Researcher: The target is Tetratrico peptide repeat group 5 domain-containing protein, from Thermoprotei: MDIEKLIEEGYRRPDHELEDYFRKLYEEFNDDPRIVYEYANVLDYLGKEREAIPLYREALRKGVSGKRHDMCLVQLASSLRLVGDFRESYEILSNLFHGTKEPSSLLFLSLTLVSLNKMDEAFCLMFRYILGKNEGFLEDYRRALTQYIDEICKNQGNI

The starting binder is: MEKFNFSEYTKSTRKKIQRRLRKEGVISEGIGGKEAIENVIEFLREKNASKEIIFKYFVEIVIALDLTKEELAFLMKKIVELLK

This is the structural model for those sequences.
């Protein structure tokens, strides 16, 4: 049985079939953390974040690996933010962004920082990251943006 | 042109946010690029959105629209203008 092909088949289904299809896969194959992760991901996509959270944790406990590992952490943190668990969301995303430099974690970290009433910190991190990728596409705006960003980041220390 | 890629890890969340933003009337299917950005800015201005709401939508639009580098620069300029 090819687990990846079963997952691919599931995602070809319309939205209203996704939950039942992946629930049945989970009932049969939950010893495989890829199935646990994808079931959590489908629940999350359907707006059932409270149900997805324990499944994301289960996938991590069962050793989900590769790209799915980092995706699982990002999605878990996003679900935690949406249900109001901002502190744990922050811990996960801060580790990913500062420790592994995974760039998508910055977007979700920024949303969590806004939820923590730390918009200036989120702004500073995001705009400095984007400007630090100085590839010429921002040259027309660089001076004005840098002045404004430096003023905001002045009070944020070493972010 | 060239995308400012935040990575494939945002794919499922992108669809979820796109669905919500379309339902709110912030973005429209088939409208992208600078036109989509201008529509978002006008939406935020019409709502008289707070700084926190403006920044939240900024981040969500970066996720949802998969912007080119030029489009991201345009968005950043517009967002800074709204926040001032």
């Amino acid at each position: 049985m090819d687990i990846e092909k079963l997952i691919e088949e599931g995602y070809r289904r319309p939205d209203h079939e996704l939950e039942d299809y992946f629930r049945k896969l989970y009932e049969e194959f939950n010893d495989d953390p890829r199935i646990v992760y994808e079931y959590a991901n489908v629940l999350d996509y359907l707006g059932k974040e409270r149900e997805a959270i324990p499944l994301y944790r289960e996938a991590l406990r069962k050793g989900v690996s590769g790209k799915r590992h980092d995706m699982c952490l990002v999605q878990l943190a996003s679900s935690l933010r949406l249900v109001g668990d901002f502190r744990e969301s922050y811990e996960i995303l801060s580790n990913l962004f500062h420790g592994t430099k995974e760039p998508s974690s910055l977007l979700f970290l920024s949303l969590t920082l806004v939820s923590l009433n730390k918009m200036d910190e989120a702004f500073c991190l995001m705009f400095r990251y984007i400007l630090g990728k100085n590839e010429g596409f921002l040259e027309d705006y660089r001076r004005a943006l840098t002045q404004y960003i430096d003023e905001i980041c002045k009070n944020q220390g070493n972010i | 042109m060239e995308k400012f890629n935040f990575s494939e890890y945002t794919k499922s969340t992108r669809k979820k946010i796109q669905r919500r933003l379309r339902k709110e009337g912030v973005i429209s299917e088939g409208i992208g690029g600078k036109e989509a950005i201008e529509n978002v800015i006008e939406f935020l201005r019409e709502k008289n959105a707070s700084k926190e709401i403006i920044f939240k939508y900024f981040v969500e639009i970066v996720i949802a629209l998969d912007l080119t580098k030029e489009e991201l620069a345009f968005l950043m300029k517009k967002i800074v203008e709204l926040l001032k």

Modeller: All structures and binding effects here are computed, not measured.

Researcher: How would the binder replacements F4M, A73F, K77M and V80D change engagement with the target?

Modeller: Predicted engagement weakens sharply, so the starting design remains our reference. Met4 loses phenylalanine's contacts with target Ile130, Lys133 and Phe137, while Phe73 and Met77 leave target Tyr141. Asp80 hydrogen-bonds to target Tyr148 but gives up Phe127 and Leu145, which probably favor a nonpolar partner.

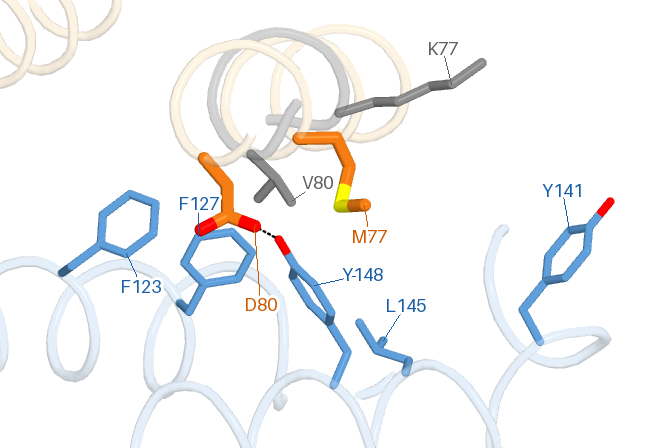
V80D and K77M near target Phe127, Tyr141 and Tyr148, with old side chains gray, new ones orange and target residues blue. Dashes in these pictures mark polar contacts in a single prediction; only those that persist from model to model count as bonds in the text.

Researcher: True or false: with R19Q and V62K, the binder no longer binds as well as the reference.

Modeller: True, it is predicted to bind far less well, and no reliable pose emerges. Arg19 had hydrogen-bonded to target Tyr45, and Val62 lay against target Leu107. Shortening the first or charging the second could be responsible.

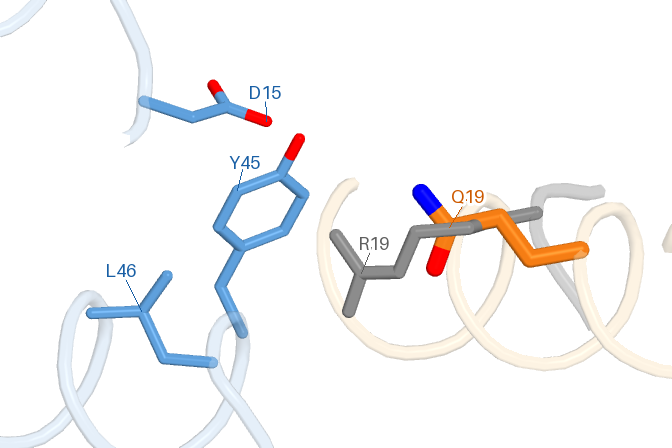
R19Q near target Asp15, Tyr45 and Leu46.

Researcher: Could V80E with K84Q cost the binder some grip?

Modeller: No, the modelled grip stays about the same, and the reference stands. Glu80 keeps target Leu145 and Tyr148 but loses Phe123 and Phe127, while Gln84 only grazes Tyr148. So position 80 can tolerate a charge, perhaps because glutamate has more hydrocarbon than aspartate.

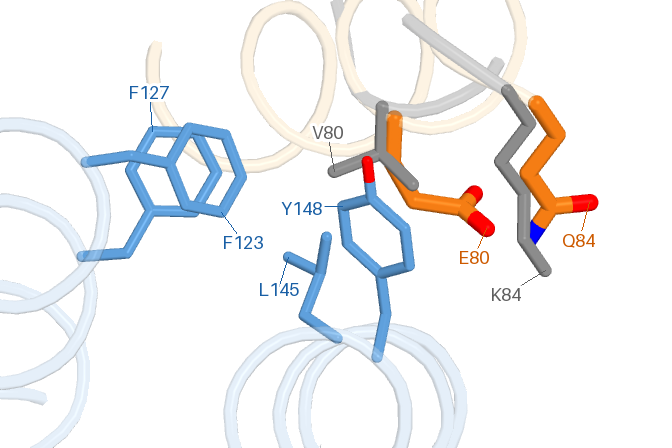
V80E and K84Q near target Phe123, Leu145 and Tyr148.

Researcher: I only have budget for variants that improve binding. Does K15R, K51N, E60A and L72H together qualify?

Modeller: It doesn't; predicted binding falls steeply. Arg15 gains contact with target Tyr45, Asn51 stays marginal, and Ala60 loses target Leu111. His72 still meets target Ile130, but its polar ring may suit that nonpolar neighbor poorly.

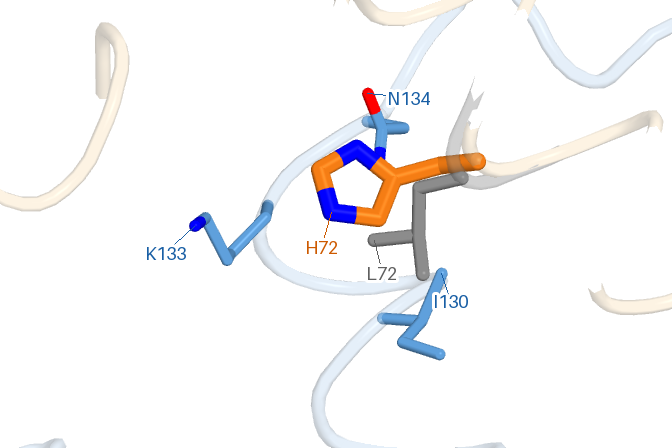
L72H near target Ile130, Lys133 and Asn134.

Researcher: What would T10H, S12M, N39K and V59I do to engagement?

Modeller: They strengthen it in the prediction, and this becomes the reference. In helix 1, Thr10 hardly reached the target, whereas His10 meets its Tyr11 and Tyr37 and hydrogen-bonds to Glu38 and Asn41. Met12 trades a hydrogen bond to target Asn41 for packing against Tyr11 and Tyr45. Ile59 exchanges target Met126 for Ser110, and Lys39 makes no lasting contact. Fuller packing by helix 1 may explain the gain.

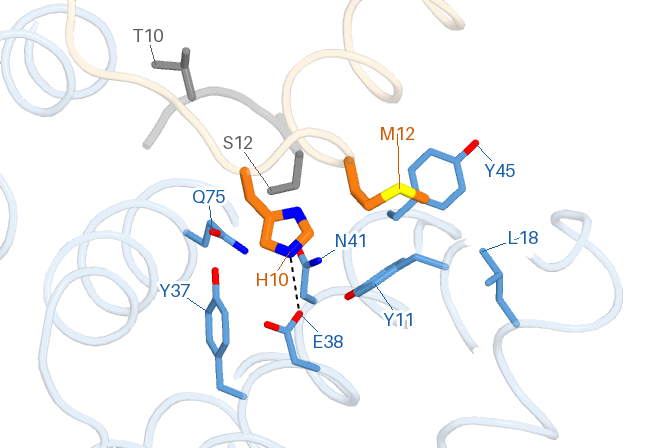
T10H and S12M near target Tyr11, Asn41 and Tyr45, with the old binder overlaid on the new pose.

Researcher: True or false: F55Y with V62L binds less well than the new reference.

Modeller: True, by the prediction. In helix 3, Tyr55 keeps target Val114, Met119 and Phe123 but loses Ala122, Met126 and Phe127, while Leu62 still meets target Leu107. The added hydroxyl may fit this greasy patch badly.

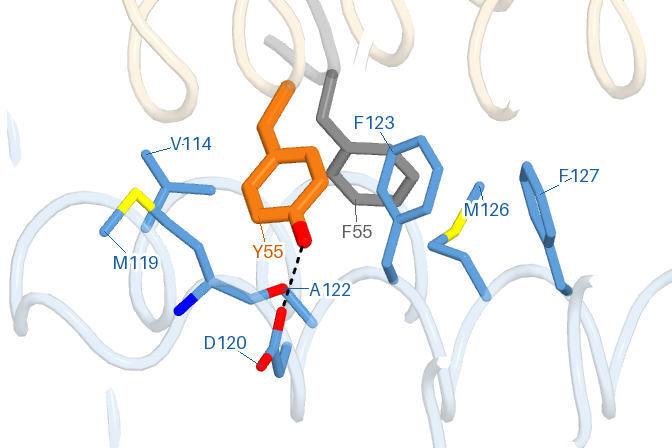
F55Y near target Met119, Phe123 and Met126.

Researcher: Could S7D and M12Q loosen the grip?

Modeller: Yes, the computed grip loosens greatly. Asp7 leaves target Ser104, and Gln12 keeps target Tyr11 but swaps Tyr45 for Asn41. A polar amide is probably a poorer partner than methionine for those two rings.

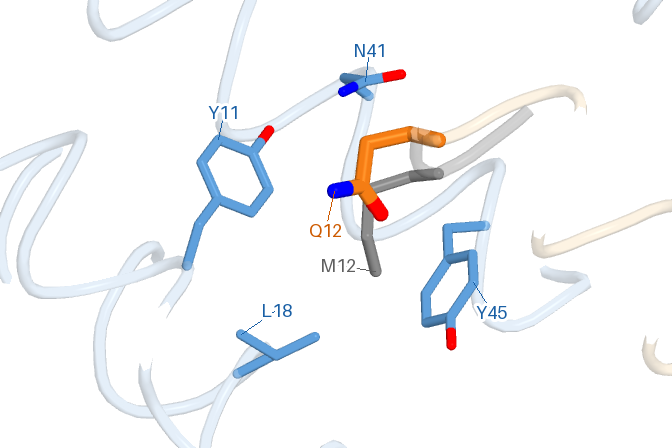
M12Q near target Tyr11, Asn41 and Tyr45.

Researcher: Does N5M with E52D earn a place in my budget?

Modeller: It doesn't; predicted binding is essentially flat. Met5 adds contacts with target Pro103 and Leu107, but neighboring binder Phe6 loses Leu107, and the shorter Asp52 only brushes target Met119. Gains and losses may cancel.

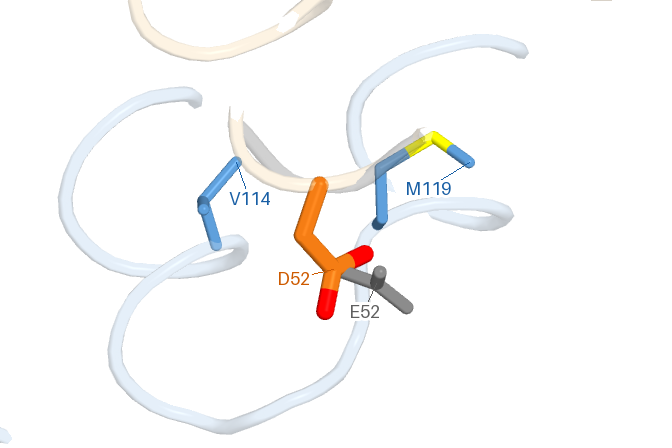
E52D near target Val114 and Met119.

Researcher: How would Y9P and K84L change engagement?

Modeller: They leave modelled engagement about unchanged, so neither is kept. Tyr9 touched the target only lightly in this reference, and Pro9 settles against its Phe108. Proline is often tolerated near a helix's start. Leu84 meets target Tyr148 as lysine did.

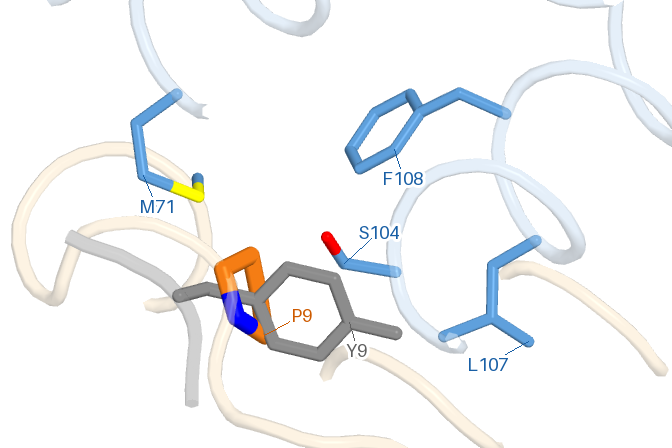
Y9P near target Met71, Leu107 and Phe108.

Researcher: True or false: F6A with E60D falls short of the reference.

Modeller: True, predicted binding drops. Phe6 covered target Leu107 and Ile130, and Glu60 rested against target Leu111. Neither shorter replacement holds a contact, suggesting that reach matters at one or both positions.

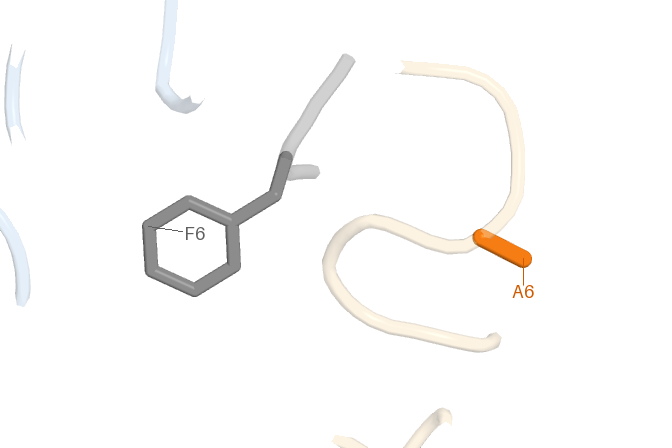
F6A, with the old binder overlaid on the new pose and no target residue near enough to draw.

Researcher: Could T13D and L83M cost some grip?

Modeller: Yes, the predicted grip loosens. Asp13 hydrogen-bonds to target Gln75, but loses Phe108 and sits near Asp44, where like charges probably repel. Met83 keeps target Phe123 and adds Met119, but loses a backbone hydrogen bond with Tyr148.

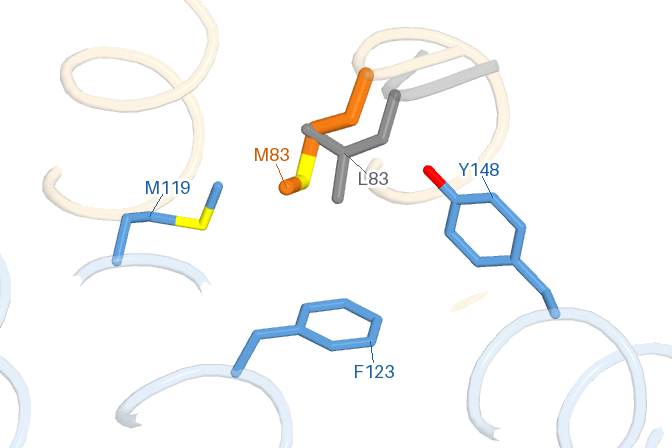
L83M near target Met119, Phe123 and Tyr148.

Researcher: Would F55I with K69L qualify for my budget?

Modeller: No, computed binding is about level. Ile55 retains only target Met119 from phenylalanine's broad patch. Leu69 gives up a salt bridge to target Glu135 but packs against Lys133, Phe137 and Leu138. That may compensate, though the contacts don't clearly explain why losing so much at 55 is tolerated.

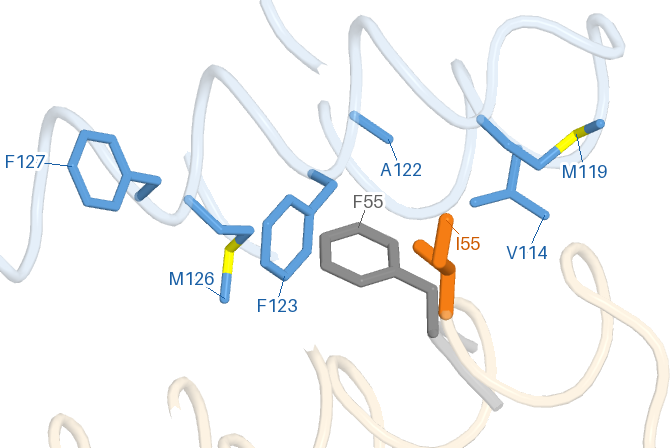
F55I near target Met119, Phe123 and Met126.

Researcher: How would F4I and A73L affect engagement?

Modeller: Predicted engagement weakens. Ile4 loses the ring's contacts with target Ile130, Lys133 and Phe137, as methionine did. In helix 4, Leu73 keeps target Phe137 but trades Tyr141 for Leu138. Both variants that enlarge Ala73 also remove Phe4, so the effects can't be separated.

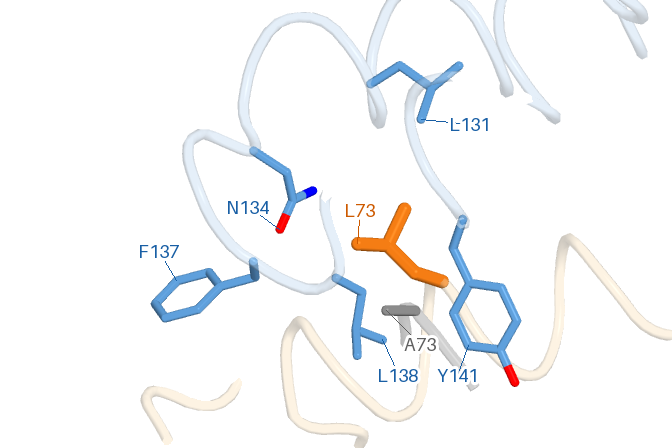
A73L near target Phe137, Leu138 and Tyr141.

Researcher: True or false: with E8K, K11L, I59F and V62Y, the binder no longer matches the reference.

Modeller: True, it is expected to bind much less well. Lys8 loses the salt bridge to target Lys67, and Leu11 leaves target Tyr11. Phe59 and Tyr62 both reach target Met126, but the pose shifts, perhaps because two rings crowd the space that smaller side chains filled.

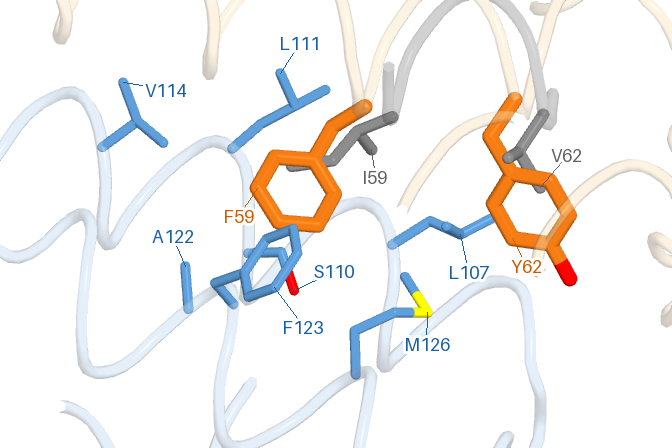
I59F and V62Y near target Leu107, Leu111 and Met126.

Researcher: Could K3Y and T13M cost the binder grip?

Modeller: No, the predicted grip tightens, making this the reference. Lys3 had no lasting contact, whereas Tyr3 lies against target Ile130, Lys133 and Glu135, with a backbone hydrogen bond to Tyr129. Binder Phe4 shifts onto target Leu107 and Tyr129. Met13 keeps target Phe108 and adds Gln75. Both larger side chains plausibly bury more surface.

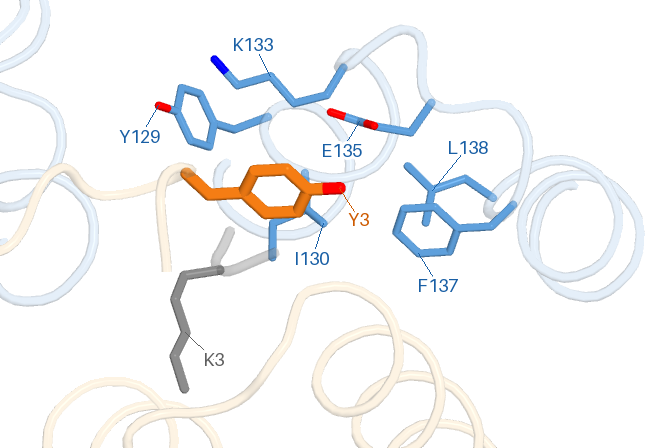
K3Y near target Tyr129, Ile130 and Lys133, with the old binder overlaid on the new pose.

Researcher: Is F4Q with R19Y worth my budget?

Modeller: It isn't; modelled binding goes far down. Gln4 leaves target Leu107, Tyr129 and Ile130, and binder Tyr3 loses contacts too, suggesting the loop depends on Phe4. Tyr19 keeps none of arginine's hydrogen bonds to target Tyr45.

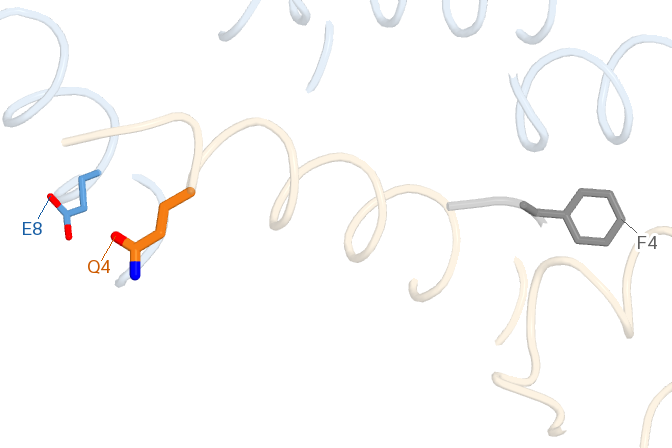
F4Q near target Glu8, with the old binder overlaid on the new pose.

Researcher: How would H10I and M12E change engagement?

Modeller: Predicted engagement weakens greatly, with no dependable pose. In this reference, His10 meets target Met71 and hydrogen-bonds to Ser104, which isoleucine's side chain cannot do. Glu12 would put a charge where methionine packed against target Tyr11, Asn41 and Tyr45. Either could be costly.

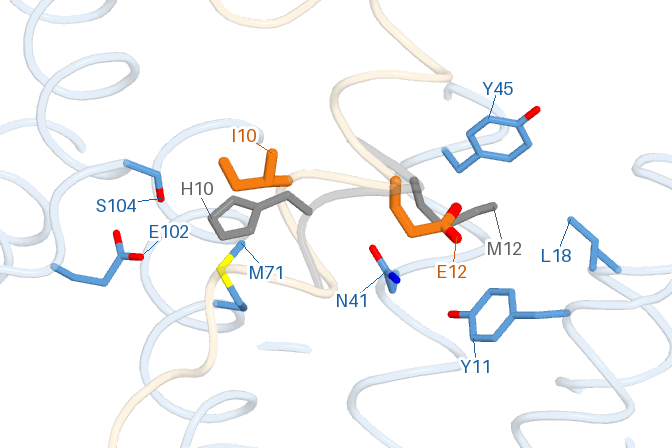
H10I and M12E near target Tyr11, Tyr45 and Ser104, with the variant overlaid on the earlier pose.

Researcher: Which design comes out best?

Modeller: The one carrying K3Y, T10H, S12M, T13M, N39K and V59I, predicted to bind far better than the start, with a confidently modelled interface: MEYFNFSEYHKMMRKKIQRRLRKEGVISEGIGGKEAIEKVIEFLREKNASKEIIFKYFIEIVIALDLTKEELAFLMKKIVELLK

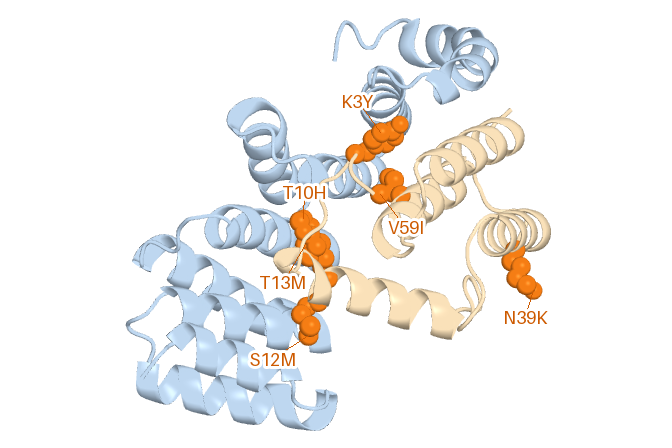
The final complex, with the target pale blue, the binder pale orange and side chains differing from the start as orange spheres.

Researcher: What does this target want from a binder?

Modeller: The predictions favor aromatics at binder positions 3, 4 and 6, covering target Leu107, Tyr129 and Ile130. In helix 1, they favor a hydrogen-bonding histidine at 10, methionines at 12 and 13 against target aromatics, Lys16 pairing with target Asp44 and Glu49, and Arg19 bonding to target Tyr45.

Helices 3 and 4 supply nonpolar packing: Phe55 and Phe58 around target Met126, compact Ile59, Val62 and Ile63 on target Leu107, and Leu72, Met76 and Val80 along target Ile130 and Phe127. Positions 9 and 84 look permissive.

Since replacements came in groups, individual effects are inferred. Still, the predictions argue against removing Phe4, Phe6 or Arg19, shortening Glu60, enlarging Val62 or Ala73, and placing glutamine or glutamate at 12 or aspartate at 13.